The target was the crossover junction endodeoxyribonuclease RuvC from Pseudomonadota: MIILGIDPGLRKTGFGVISLEKRNLVYKASGVILPNNEQSDSMRLKNLFTSMEEVLKTYSPSHSVIEKVFLNTNPKTTLALGQARGVAIAAMALHVESILELSSNEIKKTVVGNGHASKKQVQFMVQNLLKLEKQASNDASDALAAAIALSRKLNKIDL

The starting design was a 79-residue minibinder: GGVIPQLDREEAEEALRLLEAYLERRGEPARELAEELLKIVRMLRRAGDRNIKVEFQFTGDEEAMEDMAEIIRRIQARR

The site had three parts. Along a target strand and the loop after it, Ser30, Val32 and Leu34 paired backbone to backbone with binder Glu55, Lys53 and Asn51. A target helix bearing Glu54, Val55, Thr58 and Tyr59 met the binder's second helix. Finally, the target loop from Leu132 to Ser137 made hydrogen bonds with Glu55 and Gln57 of the binder's second strand. All structures and outcomes here were computed rather than measured, and real binding may differ.

## Step 1: E36F+N51F+V54I

One would expect E36F+N51F+V54I to bind far more weakly than the starting design, which remained the running best. Binder Glu36 had formed a salt bridge with target Lys28, Asn51 had rested against target Leu34, and Val54 had grazed the target strands. The variant could not be placed reliably on the target, so no particular contact or edit could be blamed.

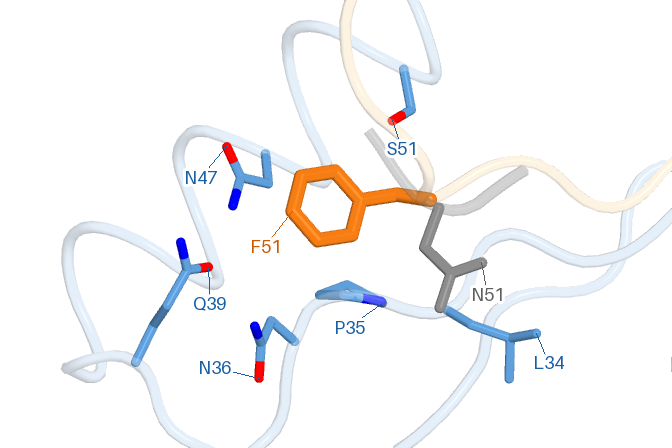
N51F near target Leu34, Pro35 and Asn36, with the old side chain gray, the new one orange and target residues blue. The close-ups each come from a single predicted structure, whose polar contacts are dashed; only those that persist from model to model count as bonds in the text.

## Step 2: I40L

With I40L, the binder was predicted to bind less avidly than the running best. In the second helix, Ile40 had only brushed target Tyr59, whereas leucine packed against it, and binder Gln57 also gained contact with target Lys134. These added contacts did not explain the decline.

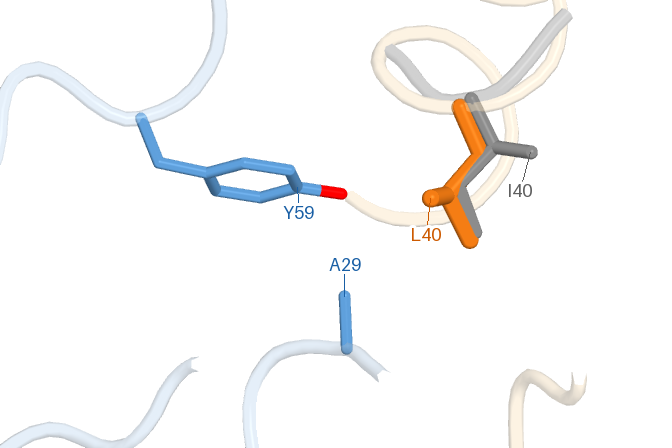
I40L beside target Ala29 and Tyr59.

## Step 3: G1L+R50S+I52T

G1L+R50S+I52T was modelled as a large regression, with no dependable placement on the target. Binder Gly1 had hydrogen-bonded to target Glu133, Arg50 had lain against target Thr50 and Ser51, and Ile52 against target Phe15 and Ser51. A smaller, polar threonine might suit that aromatic ring poorly, but it was not tested alone.

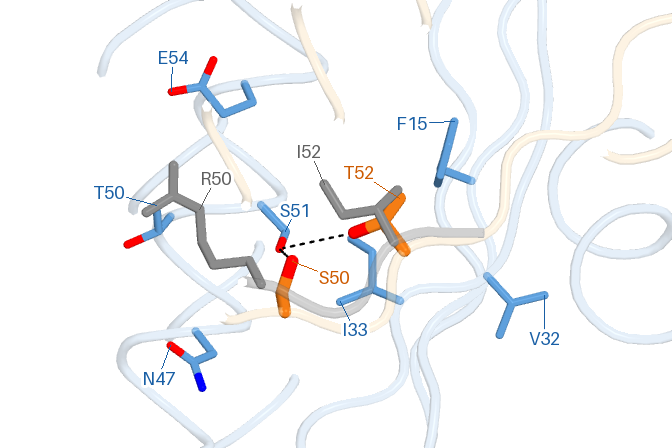
I52T and R50S near target Phe15, Thr50 and Ser51.

## Step 4: R46M

The R46M variant was expected to bind more weakly than the running best. From the second helix, Arg46 had made a salt bridge with target Glu54 and a hydrogen bond with target Thr58. Uncharged methionine merely rested on Glu54, which suggested that arginine's polar tip mattered here.

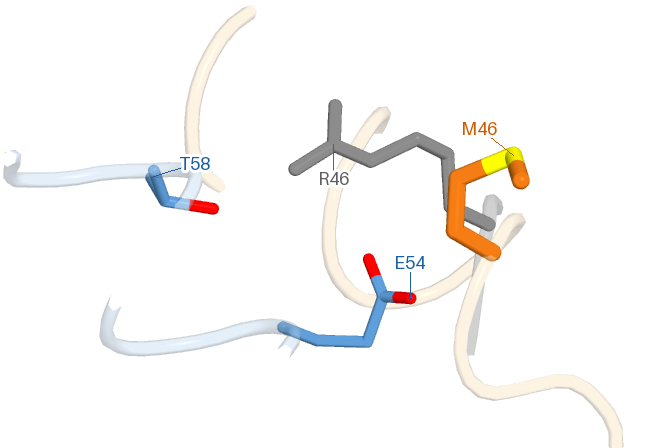
R46M beside target Glu54 and Thr58.

## Step 5: N51W

With N51W, predicted binding was less avid. This binder loop position kept its backbone bond and packing with target Leu34, and the large ring also reached target Asn36, Gln39 and Asn47. Covering those polar amides may have cost more than it returned, though the contacts gave no clear cause.

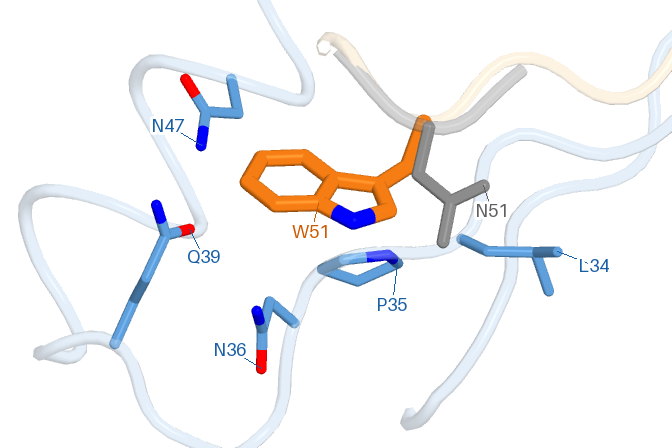
N51W among target Leu34, Asn36, Gln39 and Asn47.

## Step 6: E55K

E55K was a computed regression from the running best. The binder strand kept its backbone bonds to target Tyr27 and Ser30, but lysine lost glutamate's hydrogen bonds to the side chain and backbone of target Ser137. That loop probably preferred an acceptor, which a lysine side chain cannot supply.

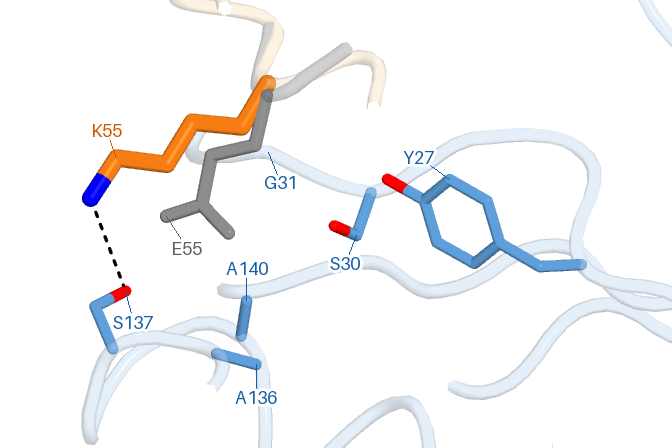
E55K near target Tyr27, Ser30 and Ser137.

## Step 7: P29E+F56Y+T59N

One would expect P29E+F56Y+T59N to bind far more tightly, and it became the running best. Binder Glu29, like the proline before it, made no lasting target contact. Tyr56 newly grazed target Tyr27, and binder loop position 59 shifted its light touch from target Lys131 to Glu133. The salt bridge between binder Glu36 and target Lys28 disappeared. These changes did not explain the gain, and no single edit could take credit.

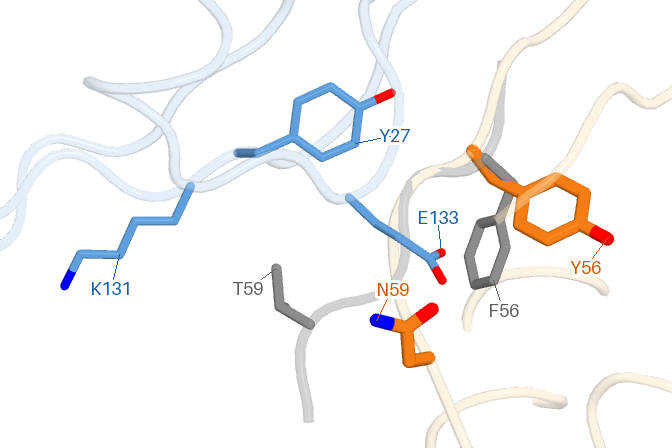
F56Y and T59N near target Tyr27, Lys131 and Glu133.

## Step 8: R50Y+E55D+N59M

With R50Y+E55D+N59M, the binder was predicted to bind far less avidly than the new running best. In the binder loops, Tyr50 lost a faint contact with target Leu34, and Met59 settled against target Lys131. Asp55 bonded its side chain to target Ser30 in place of Ser137. Aspartate may have been too short to reach the loop, although the other edits could also have contributed.

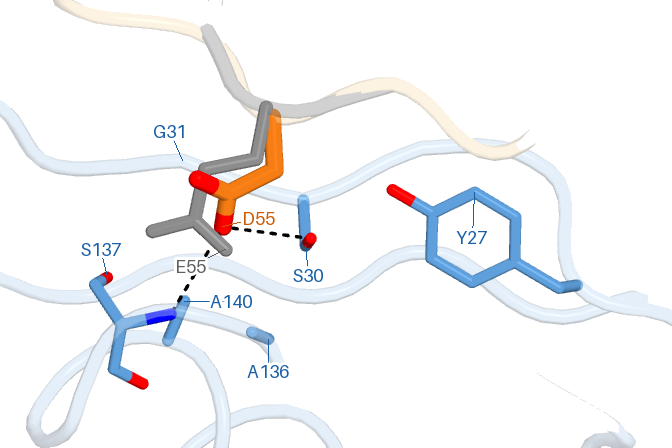
E55D near target Tyr27, Ser30 and Ser137.

## Step 9: K39P+N51G+K53A

K39P+N51G+K53A was modelled as a regression. Binder Gly51 and Ala53 preserved the backbone pairing with target Leu34 and Val32. Lys39 had lain across target Thr58 and Tyr59, whereas proline scarcely reached Thr58. Lost packing, a proline within a helix and a more flexible loop were all plausible costs.

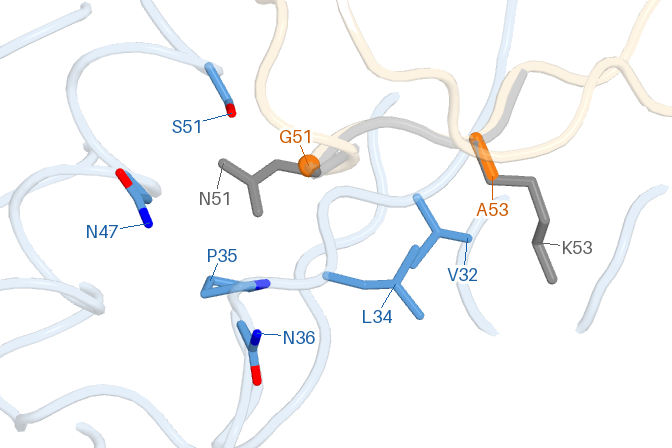
N51G and K53A beside target Val32 and Leu34.

## Step 10: L18E

The L18E variant was expected to bind more weakly than the running best. Neither residue at this position in the binder's first helix held a steady target contact. The interface thus offered no explanation, though replacing a hydrophobic side chain with a charge might have unsettled the binder's fold.

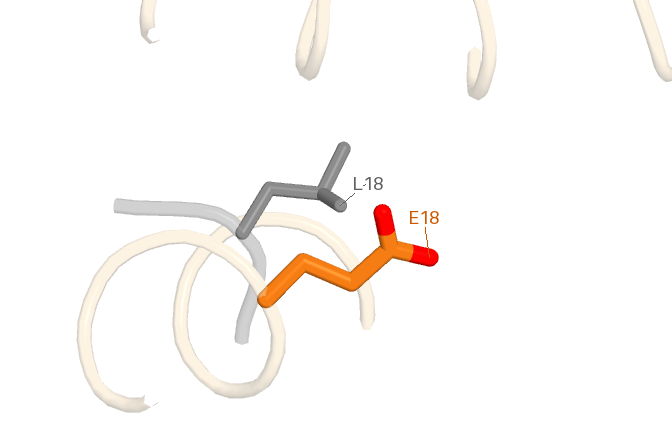
L18E, with no target residue close enough to draw.

## Step 11: G2M

With G2M, modelled binding was less avid. Position 2, in the binder's first strand, had no lasting target contact before or after. Elsewhere, binder Tyr56 gained packing and Gln57 a backbone bond with target Tyr27, while Gln57 lost its bond to the backbone of target Glu133. Any effect appeared indirect.

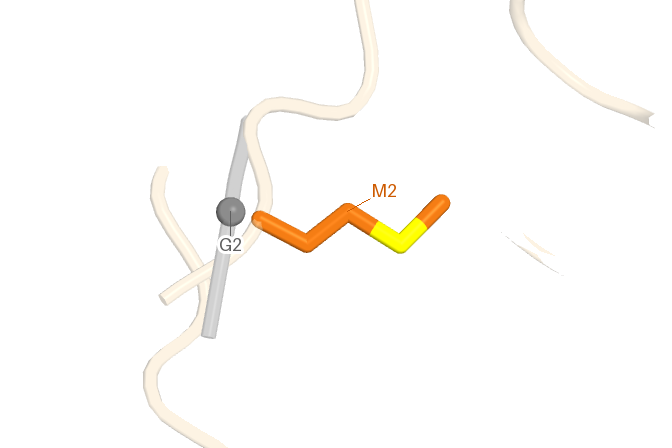
G2M, with no target residue near enough to show.

## Step 12: N51L+K53L+Q57F

N51L+K53L+Q57F was a large predicted regression. Both leucines kept the backbone pairing, and binder Glu36 and Arg50 gained salt bridges with target Lys28 and Glu54. Phe57 packed against target Tyr27, Leu132, Lys134 and Ala136, but gave up glutamine's hydrogen bonds to the backbone of target Glu133 and Lys134. Broader packing may have been a poor substitute for those bonds.

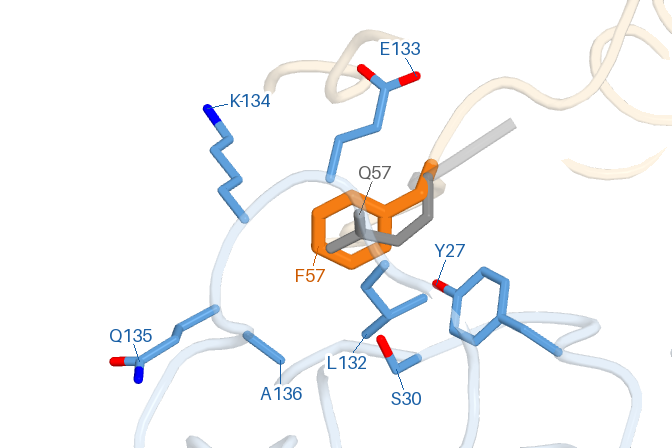
Q57F between target Tyr27 and the loop from Leu132 to Ala136.

## Step 13: N51D+I52L+Q57Y

One would expect N51D+I52L+Q57Y to bind far more weakly than the running best. Binder Asp51 stayed paired with target Leu34, while Leu52 kept contact with target Phe15 but not target Ser51. Tyr57 bonded to the target backbone at Gln135 instead of Glu133 and Lys134. Either strand edit might have spoiled the fit, as might the new charge.

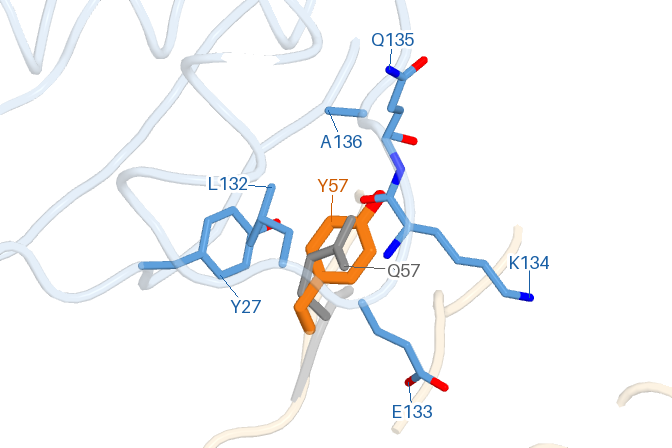
Q57Y near target Tyr27, Leu132, Lys134 and Gln135.

## Step 14: V54F+E55M+Q57Y

With V54F+E55M+Q57Y, computed binding was far less avid. Binder Phe54 packed against target Phe15, Ala29 and Tyr59, and Met55 against target Gly31 and Val32. However, the bonds from Glu55 and Gln57 to the target loop were gone, with Tyr57 reaching the backbone of target Ser137 instead. This again suggested that added bulk could not replace the original polar contacts.

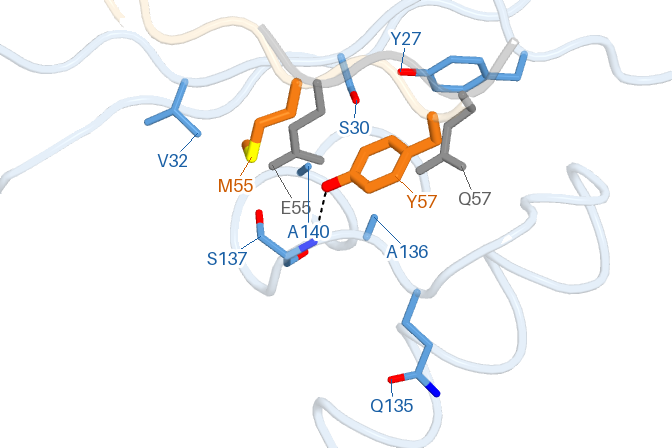
E55M and Q57Y near target Tyr27, Val32, Ala136 and Ser137.

## Step 15: R46H+N51V+E55T

R46H+N51V+E55T was modelled as a large regression. Binder His46 hydrogen-bonded to target Glu54, but lacked arginine's salt bridge and its bond to target Thr58. Val51 kept the backbone pairing, Thr55 made no bond to target Ser137, and binder Gln57 traded a bond to target Lys134 for one to Lys131. Shorter side chains had plausibly loosened both ends of the interface.

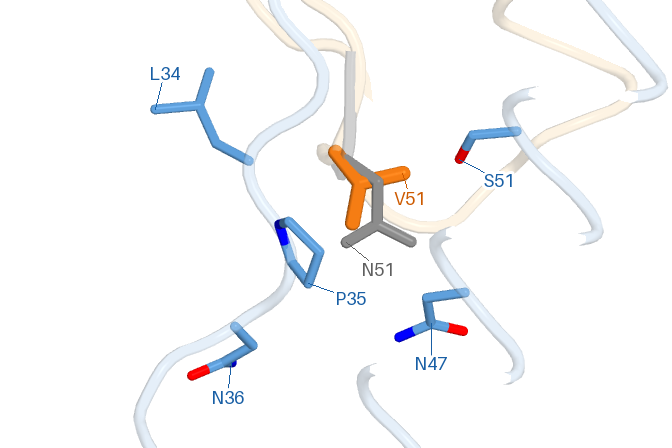
N51V near target Leu34, Pro35 and Asn36.

## Step 16: P5I

The P5I variant was expected to bind far more tightly, and it became the running best. Neither residue at this first-strand position steadily touched the target. Elsewhere, binder Glu36 regained its salt bridge with target Lys28, and Glu55 and Tyr56 gained packing on target Gly31 and Tyr27. Binder Glu55 and Gln57 lost their bonds to the backbones of target Ser137 and Glu133, respectively. Isoleucine suits strands and has the backbone NH that proline lacks, so it may have steadied the binder's sheet.

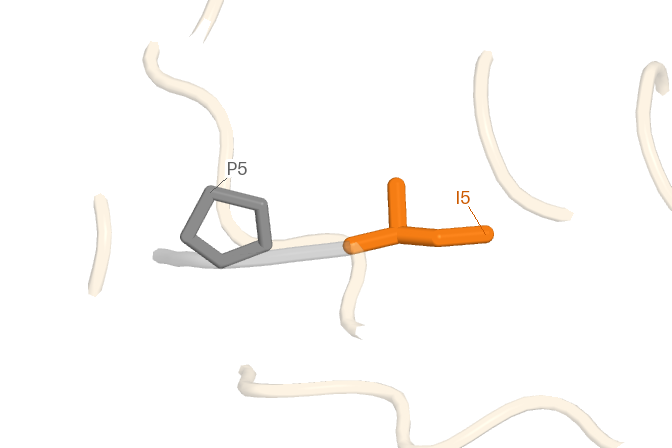
P5I, with no target residue close enough to appear.

## Step 17: N51L+V54Q+Q57V

With N51L+V54Q+Q57V, the binder was predicted to bind far less avidly, and no trustworthy arrangement of the complex emerged. Binder Asn51 had paired with target Leu34, Val54 had grazed target Phe15, and Gln57 had bonded to the backbone of target Lys134. A valine side chain cannot make that bond, and glutamine might sit poorly beside Phe15, but neither idea was tested separately.

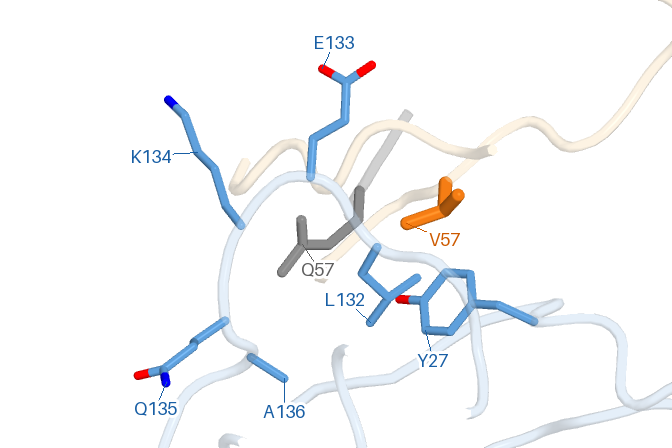
Q57V near target Tyr27, Leu132 and Lys134.

## Step 18: K39N+M43I+R46G

K39N+M43I+R46G was a large computed regression. Along the binder's second helix, Asn39 lost contact with target Tyr59, Ile43 exchanged target Glu54 and Val55 for Tyr59, and Gly46 lost arginine's salt bridge and hydrogen bond. More distant contacts also vanished, including binder Ile52 with target Ser51. The shortened side chains probably spanned the gap between the helices less well.

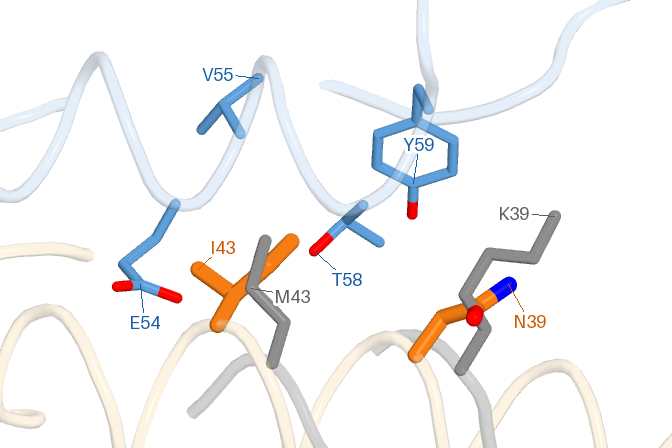
M43I and K39N facing target Glu54, Val55, Thr58 and Tyr59.

## Step 19: E36R+M43R+K53R

One would expect E36R+M43R+K53R to bind far more weakly than the running best. Binder Glu36 had paired with target Lys28, Met43 had covered target Val55 and its neighbours, and Lys53 had lain on target Leu34. The new complex was too uncertain to interpret, so repulsion from Lys28 and burial of charge at position 43 remained conjectures.

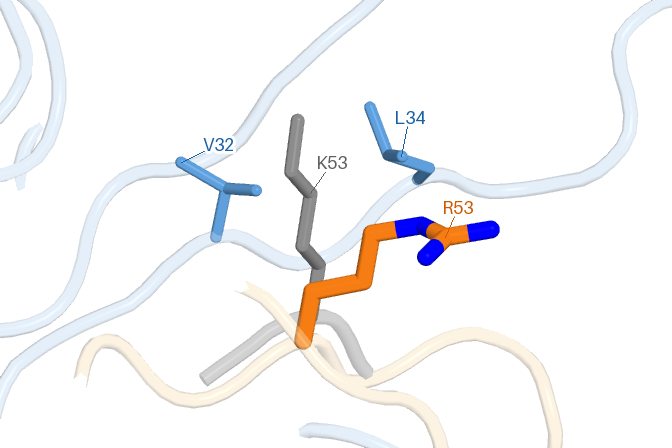
K53R beside target Val32 and Leu34.

## What the predictions favored

The best design carried P29E+F56Y+T59N and P5I, and was predicted to bind far more tightly than the start: GGVIIQLDREEAEEALRLLEAYLERRGEEARELAEELLKIVRMLRRAGDRNIKVEYQFNGDEEAMEDMAEIIRRIQARR

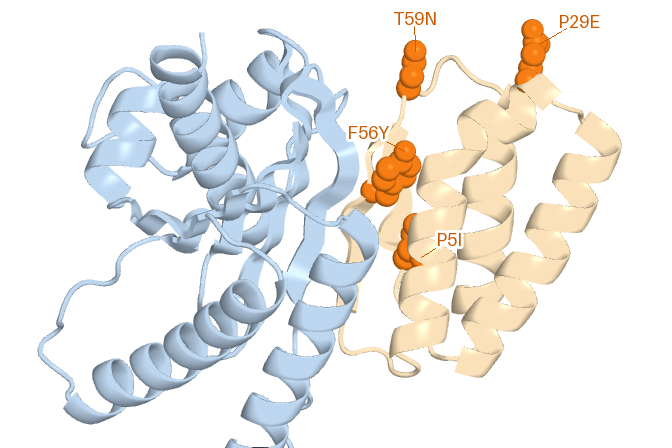
The final complex, with the target pale blue, the binder pale orange and side chains differing from the start as orange spheres.

The predictions favored a binder that paired its backbone with the target strand through positions 51, 53 and 55, with hydrophobic Ile52 against target Phe15. Toward the target loop, they favored polar side chains of sufficient reach: Glu55 for target Ser137 and Gln57 for the backbone of target Lys134. Against the target helix, they favored long side chains, with binder Lys39 and Met43 providing packing and Arg46 meeting the charge of target Glu54.

The predictions also preferred Ile5 to proline away from the interface, and Glu29, Tyr56 and Asn59 as a group. They disfavored shortening the helix side chains, placing glutamate at binder position 18, and trading the polar bonds of positions 46, 55 and 57 for hydrophobic packing, although position 57 was only ever changed alongside others. Extra contact alone, as with Leu40 or Trp51, did not improve predicted binding.